Target, a homeodomain phBC6A51-type domain-containing protein from Parachlamydia acanthamoebae: MKSHTELTKRQLQVLPYLLSCSSYEEAARQANVSVKQIYCWLKTSAFKTELDRRRNEIIEEAVNKLKYNTTRAADTLVSLLSHSNPTIQRGVANDLLNHVAKFIELHEIEERIQLLEVKVK

Starting binder, a 63-residue minibinder: MRDEILEEAKKLSKEFEEIIEELEKAIKSDDGDDDDDIEELASTISALMSAIYDFLKFLLRIL

Computed backbone of the complex, before any changes:
Amino acid sequence: MKSHTELTKRQLQVLPYLLSCSSYEEAARQANVSVKQIYCWLKTSAFKTELDRRRNEIIEEAVNKLKYNTTRAADTLVSLLSHSNPTIQRGVANDLLNHVAKFIELHEIEERIQLLEVKVK
Amino acid sequence: MRDEILEEAKKLSKEFEEIIEELEKAIKSDDGDDDDDIEELASTISALMSAIYDFLKFLLRIL
């Protein structure tokens, strides 16, 4: 069992609560550990690094979901271009035109995020 | 600060999915009485798209 830099079972069990709760006090309560224990673990490099790694994964997932939802929203608005009500058709067409530059900007933002990931390495 | 970024991203994503689902339901109705709801939902989706653009640009500034 190779685990010197790995977390204990208790530390692993607490991490989900630290990721989901709005405060260390609530995370401690839900995980049934003391807040003092959590602060002690946060001072260790292994625990802090793993917590940060999991936070970064969740942030990346959230950003990817936002990009997907933006594309899905655009597809849904495009489907309204075929709506029988011409007032809705015109409104949606105008909205899509206004967002074209924003879609281009989102693509550029994504490229910058990828460059920052390389730079952090 | 990363907790705040994560919570905001989750909130925006959830609001987007809910509004898109409501709009899709309204579109599937052929009843013309739904057109005011469809217009309002489409406007809300456009506002959320703008909020997401601003949020992503903010992320670039703090990195």

The site is a long, mostly helical surface. Binder helix 1 runs along the target from Arg55 to Leu80, while helix 2 reaches from His83 to Ile113 and also covers Leu66, Ala73 and Leu77. All structures and binding effects here are computed, not measured. Every substitution is in the binder, and each variant is compared with its parent, the best design so far. Only improvements are carried forward.

## A42V/L59I

Against the parent, A42V/L59I is predicted to be equivalent. Valine settles against target Leu77 and Val92, which alanine only grazes, but binder Ile45 loses Leu77, so the gain may be offset. Position 59 gives up a marginal contact with target Val63.

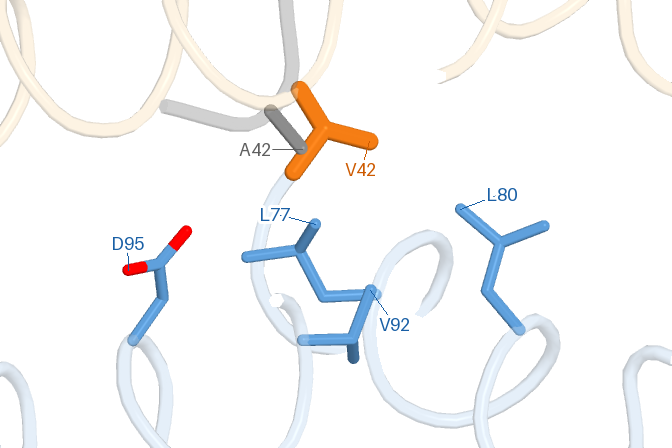
A42V near target Leu77, Leu80, Val92 and Asp95, with the old side chain gray, the new one orange and target residues blue. In every panel, a dashed line is a polar contact in that particular model; the text follows the consensus of the predictions, so the two can differ.

## E7D/Y53R

E7D/Y53R raises a flag: a predicted loss of affinity. The complex cannot be modelled reliably. Binder Glu7 has no lasting target contact, whereas Tyr53 lies against target Lys102, Phe103 and Leu106, so replacing that ring with a positive charge is the likelier cause.

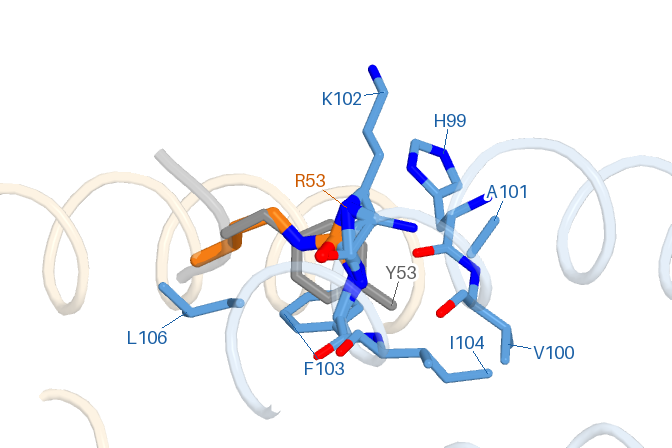
Y53R among target His99, Lys102, Phe103 and Leu106.

## L12Q/E24K/A42W

My reading of the prediction is that L12Q/E24K/A42W weakens binding. No dependable pose emerges. Lysine replaces the salt-bridge partner of target Arg72 with a like charge, tryptophan may crowd the space by target Leu77 and Val92, and glutamine puts a polar group near target Leu66. Any could contribute.

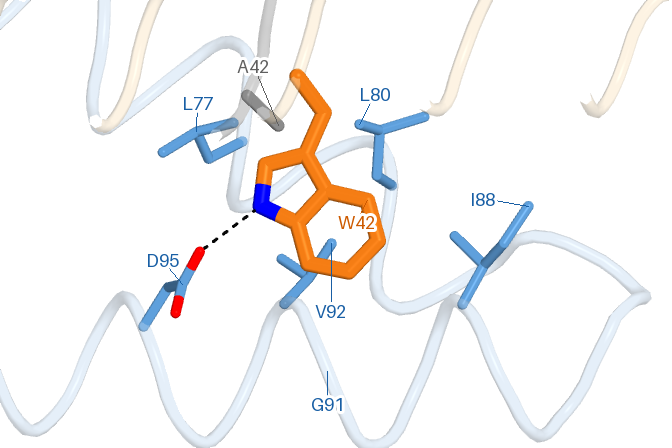
A42W near target Leu77, Leu80, Ile88, Val92 and Asp95.

## Y53F/K57I

Y53F/K57I in the binder is predicted to leave binding about as it is. Phenylalanine keeps the tyrosine's contacts and adds target Thr70 and His99, so the hydroxyl seems dispensable. Isoleucine trades a salt bridge with target Glu105 for packing on Glu105 and Leu106, while binder Arg61 takes over the bridge.

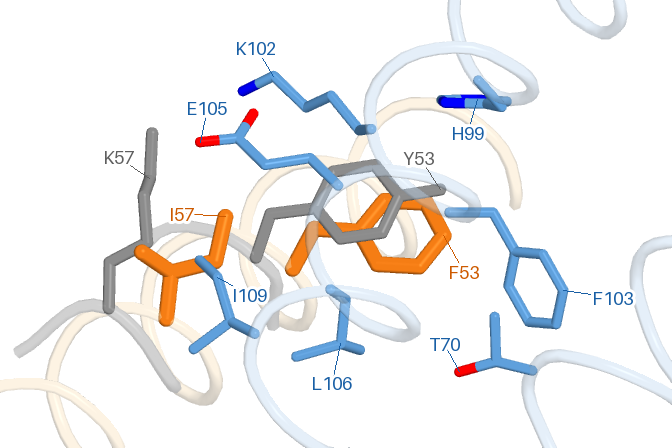
Y53F/K57I beside target Thr70, His99, Lys102, Phe103, Glu105 and Leu106.

## K10E/S13L

After K10E/S13L, the binder is expected to hold the target about as tightly as the parent does. Leucine meets target Lys65 and Leu66, as serine does, but cannot hydrogen-bond to Asn69; its nonpolar surface may compensate. Position 10 loses only a faint contact with target Leu19.

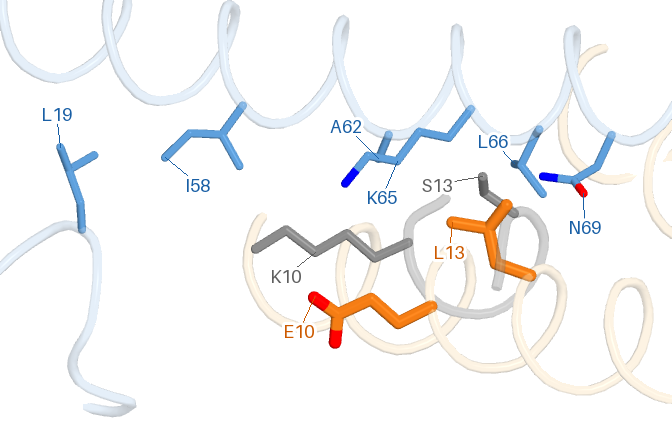
K10E/S13L near target Leu19, Lys65, Leu66 and Asn69.

## L12I/I20L

L12I/I20L comes out level with the parent in the prediction. Binder Ile12 sits more firmly on target Leu66, and Leu20 adds target Thr76 to Arg72 and Ala73. These swaps preserve size and hydrophobicity, and the extra contact brings no evident benefit.

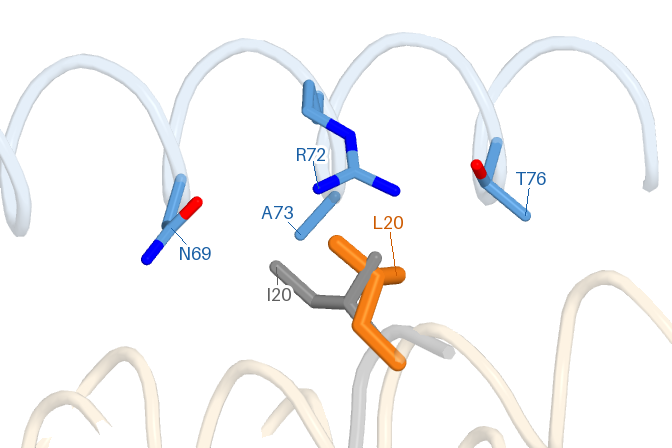
I20L beside target Arg72, Ala73 and Thr76.

## A9R/Y53K

A9R/Y53K is flagged for a large predicted affinity loss. Its placement on the target is uncertain. Lysine removes the ring beside target Phe103 and Leu106, while arginine brings bulk and charge to where alanine skims target Ala62 and Leu66. Both plausibly disrupt nonpolar packing.

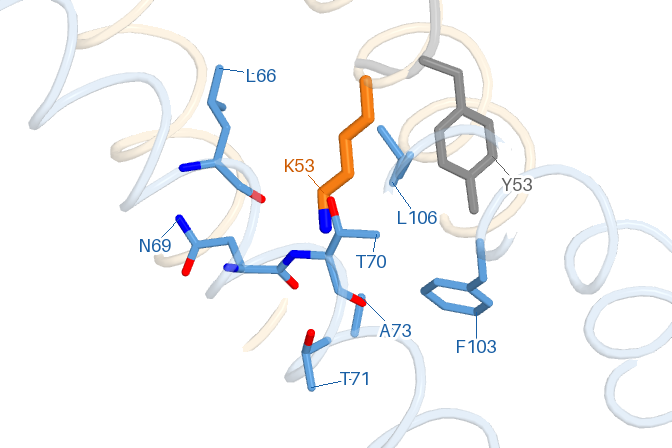
Y53K, laid onto the parent's pose, near target Leu66, Thr70, Phe103 and Leu106.

## L59M/L60F

Going by the model, I expect L59M/L60F to leave binding essentially unchanged. Binder Phe60 extends leucine's contacts with target Ile109 and Ile113 to Leu106 and Glu110, so a ring fits here. Position 59 stays peripheral, brushing target Ile59 instead of Val63.

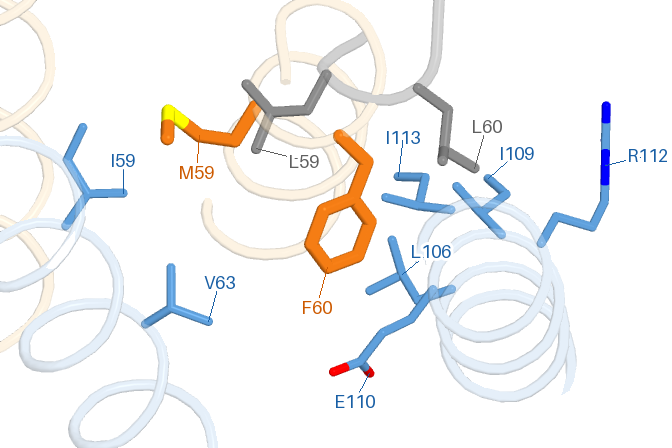
L59M/L60F near target Ile59, Val63, Leu106, Ile109, Glu110 and Ile113.

## E24Q/I52V

E24Q/I52V is predicted to strengthen binding and becomes the parent. Binder position 24 exchanges its salt bridge with target Arg72 for a hydrogen bond to Thr76, and the smaller Val52 still rests on target Leu66. A neutral amide may suit this edge better, but neither substitution is tested alone.

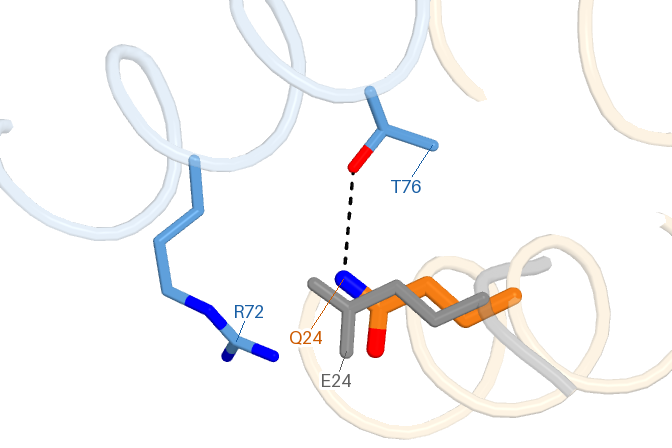
E24Q beside target Arg72 and Thr76.

## L23M/I38R

With L23M/I38R, the binder is expected to hold on far more loosely than the parent. The model finds no convincing arrangement. Binder Leu23 covers target Thr76 and Leu80, and Ile38 covers Leu80 and Ile88. Charge in this hydrophobic cluster is more suspect than the conservative methionine.

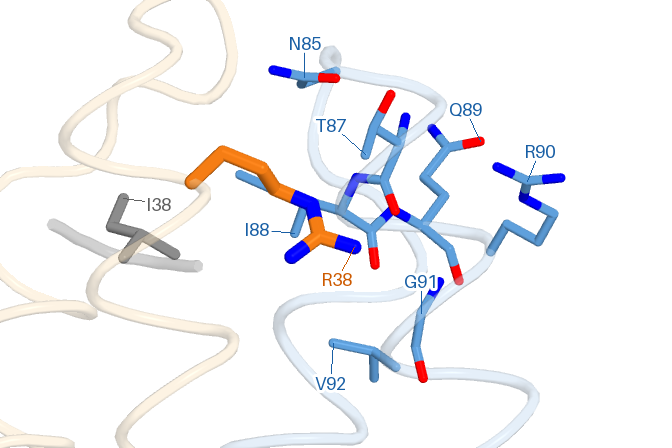
I38R, laid onto the parent's pose, near target Asn85, Thr87, Ile88 and Val92.

## I38Y/E39I

Relative to the parent, I38Y/E39I is computed to be far worse. Tyrosine contacts target His83, abandoning Leu80 and Ile88. Binder Ile39 picks up Ile88, but packing is also lost between binder Asp35 and target Asn85, and binder Leu60 and target Ile109. Position 38 appears to need a compact aliphatic group.

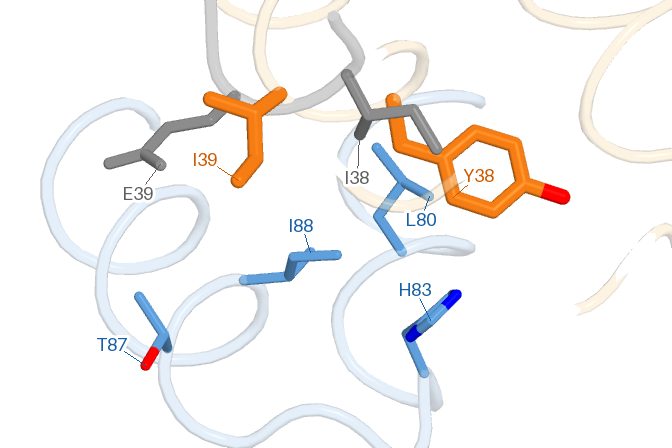
I38Y/E39I near target Leu80, His83, Thr87 and Ile88.

## I5V/F16I

I5V/F16I draws a flag for a steep drop in predicted affinity. No trustworthy pose results. In the parent, binder Ile5 touches target Ile59, and Phe16 spans target Asn69, Thr70 and Ala73. Both replacements are smaller and branch close to the backbone, which may spoil the fit or the helix.

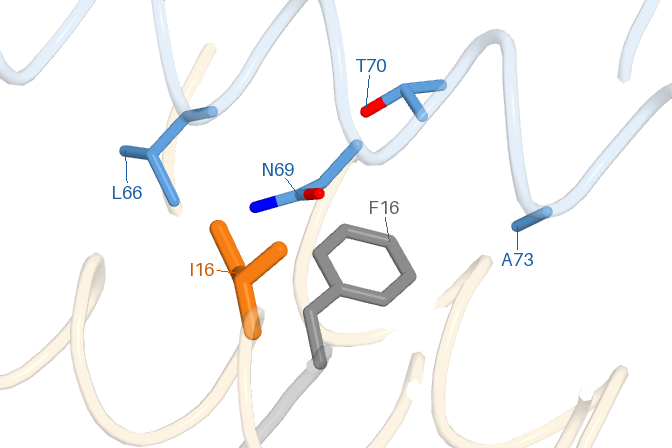
F16I, laid onto the parent's pose, near target Leu66, Asn69, Thr70 and Ala73.

## I20L/Q24L

I read I20L/Q24L as leaving predicted binding about the same. Binder Leu20 keeps target Arg72 and Ala73, exchanging Asn69 for Thr76. Leu24 packs against Thr76 instead of hydrogen-bonding, and binder Glu17 forms a salt bridge with Arg72. The glutamine's hydrogen bond therefore looks replaceable.

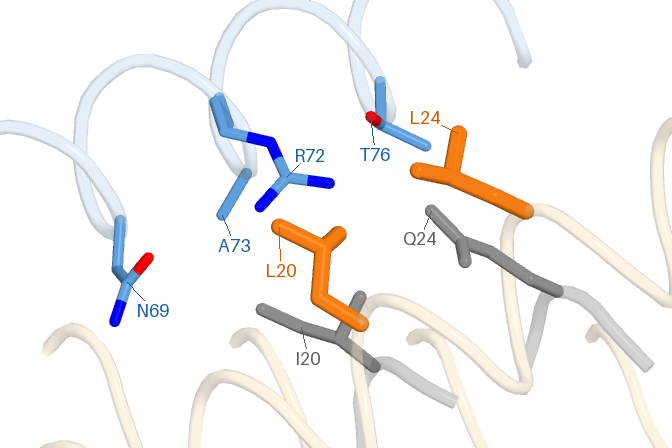
I20L/Q24L beside target Asn69, Arg72, Ala73 and Thr76.

## E17L/K57Y

E17L/K57Y in the binder is predicted to weaken binding. Leucine packs on target Asn69, and tyrosine meets target Ile109 as lysine does. Farther off, binder Arg2 and Leu6 lose target Ile59. Removing an acid near target Lys65 and Arg72 may matter, though the local contacts do not explain the loss.

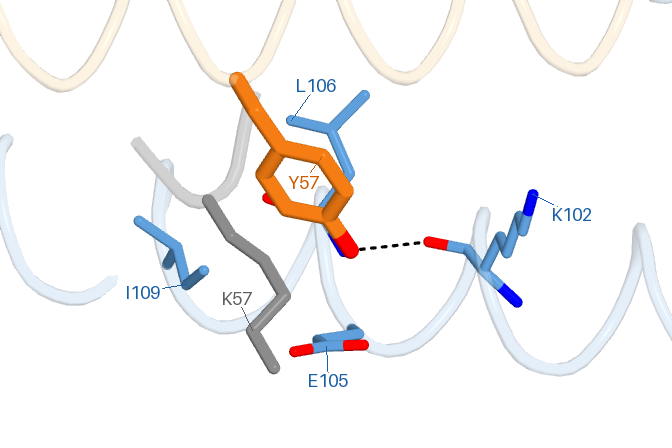
K57Y near target Lys102, Glu105, Leu106 and Ile109.

## E39N/A42F/S46L

After E39N/A42F/S46L, the modelled grip on the target is much looser than the parent's. The pose is unresolved. Leucine cannot make the serine's hydrogen bonds to target Asp95 and His99, and phenylalanine may overfill the space by target Leu77 and Val92. Binder Glu39, only skirting target Thr87 and Ile88, seems less important.

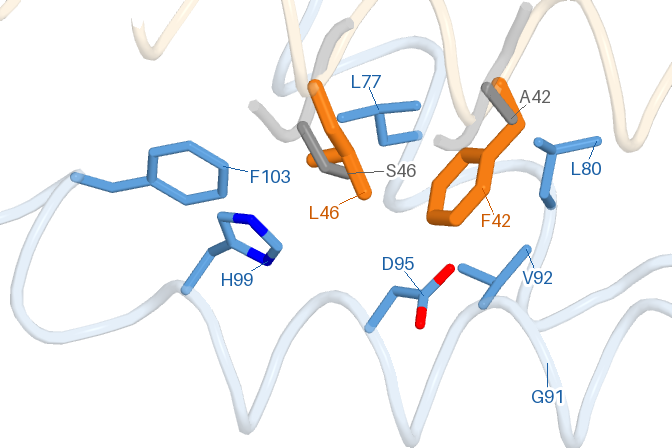
A42F/S46L near target Leu77, Val92, Asp95 and His99.

## I5S/L60W

The prediction puts I5S/L60W far below the parent. It yields no credible complex. Serine removes hydrophobic cover from target Ile59, and tryptophan may be too large beside target Ile109, although phenylalanine fits there. Both variants that shrink binder Ile5 fare badly, but each carries another substitution.

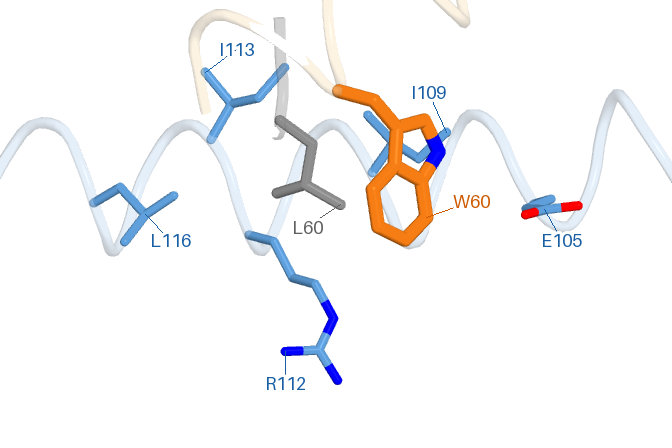
L60W, laid onto the parent's pose, near target Ile109, Arg112 and Ile113.

## R2F/F16L/Y53F

R2F/F16L/Y53F is flagged for a predicted affinity gain and becomes the parent. Binder Arg2 pairs with target Asp52 but sits near the like-charged Lys48. Phenylalanine instead nestles among target Leu19, Arg55, Ile58 and Ile59, with a backbone hydrogen bond to Leu19.

Binder Leu16 retains only target Asn69, so a ring is not essential there. Phe53 lies against target Lys102 and Glu105, without tyrosine's hydrogen bond to the latter. The new hydrophobic contact at position 2 is a plausible source of the gain, but is not isolated.

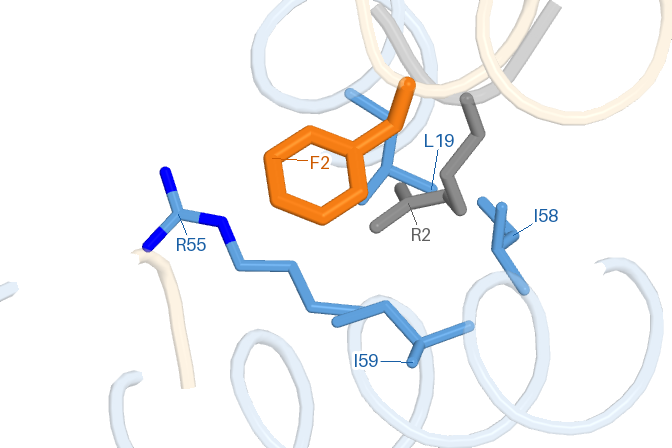
R2F, with the old binder laid onto the new pose, among target Leu19, Arg55, Ile58 and Ile59.

## D3H/K57I

My expectation from the model is that D3H/K57I strengthens binding, and it is kept. Aspartate touches target Ser20, whereas histidine lies along the Cys21–Ser22 loop and hydrogen-bonds to the Cys21 backbone. Isoleucine turns glancing contacts into packing on target Glu105 and Leu106.

Binder Ile5 regains target Ile59, while the backbone hydrogen bonds of binder Met1 and Phe2 disappear. K57I appeared earlier in a neutral variant, which hints at histidine as the contributor, but the parent differs.

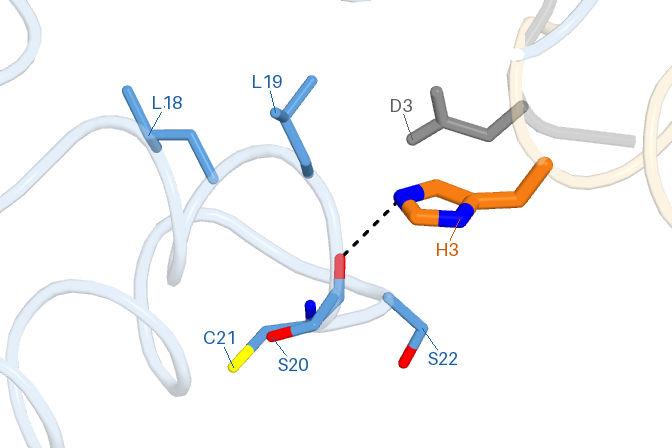
D3H, with the old binder laid onto the new pose, beside target Ser20, Cys21 and Ser22.

## What the target wants

The best design carries R2F/D3H/F16L/E24Q/I52V/Y53F/K57I and is predicted to bind far better than the start, with a confidently modelled interface.

Final binder: MFHEILEEAKKLSKELEEIIEELQKAIKSDDGDDDDDIEELASTISALMSAVFDFLIFLLRIL

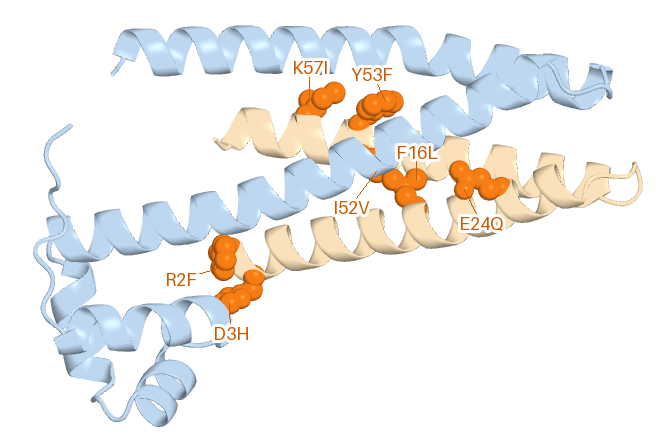
The final complex, with the target pale blue, the binder pale orange and side chains that differ from the start as orange spheres.

The predictions favor hydrophobic coverage along the whole site, though the evidence comes from combined substitutions. At one end, binder Phe2, Ile5 and Leu6 cover the target's Leu19, Ile58 and Ile59 patch, with His3 against the adjoining loop. At the other, aliphatic binder residues 23, 27 and 38 cover target Leu80 and its surroundings. Between them, binder Ile45, Met49, Val52 and Phe55 pack along target Leu66 to Leu77. Binder position 53 suits an aromatic ring beside target Phe103, with Leu56, Ile57 and Leu60 continuing along target Leu106 to Ile113.

The favored polar contacts are binder Ser46 with target His99, Glu17 with target Lys65, and Asp35 with target Asn85. Binder position 24 accepts glutamine or leucine, and position 42 alanine or valine.

The predictions argue against positive charge at binder positions 9, 38 and 53, rings at 38 and 42, leucine at 46, smaller residues at 5, isoleucine at 16 and tryptophan at 60. Extra contacts alone often leave predicted binding unchanged.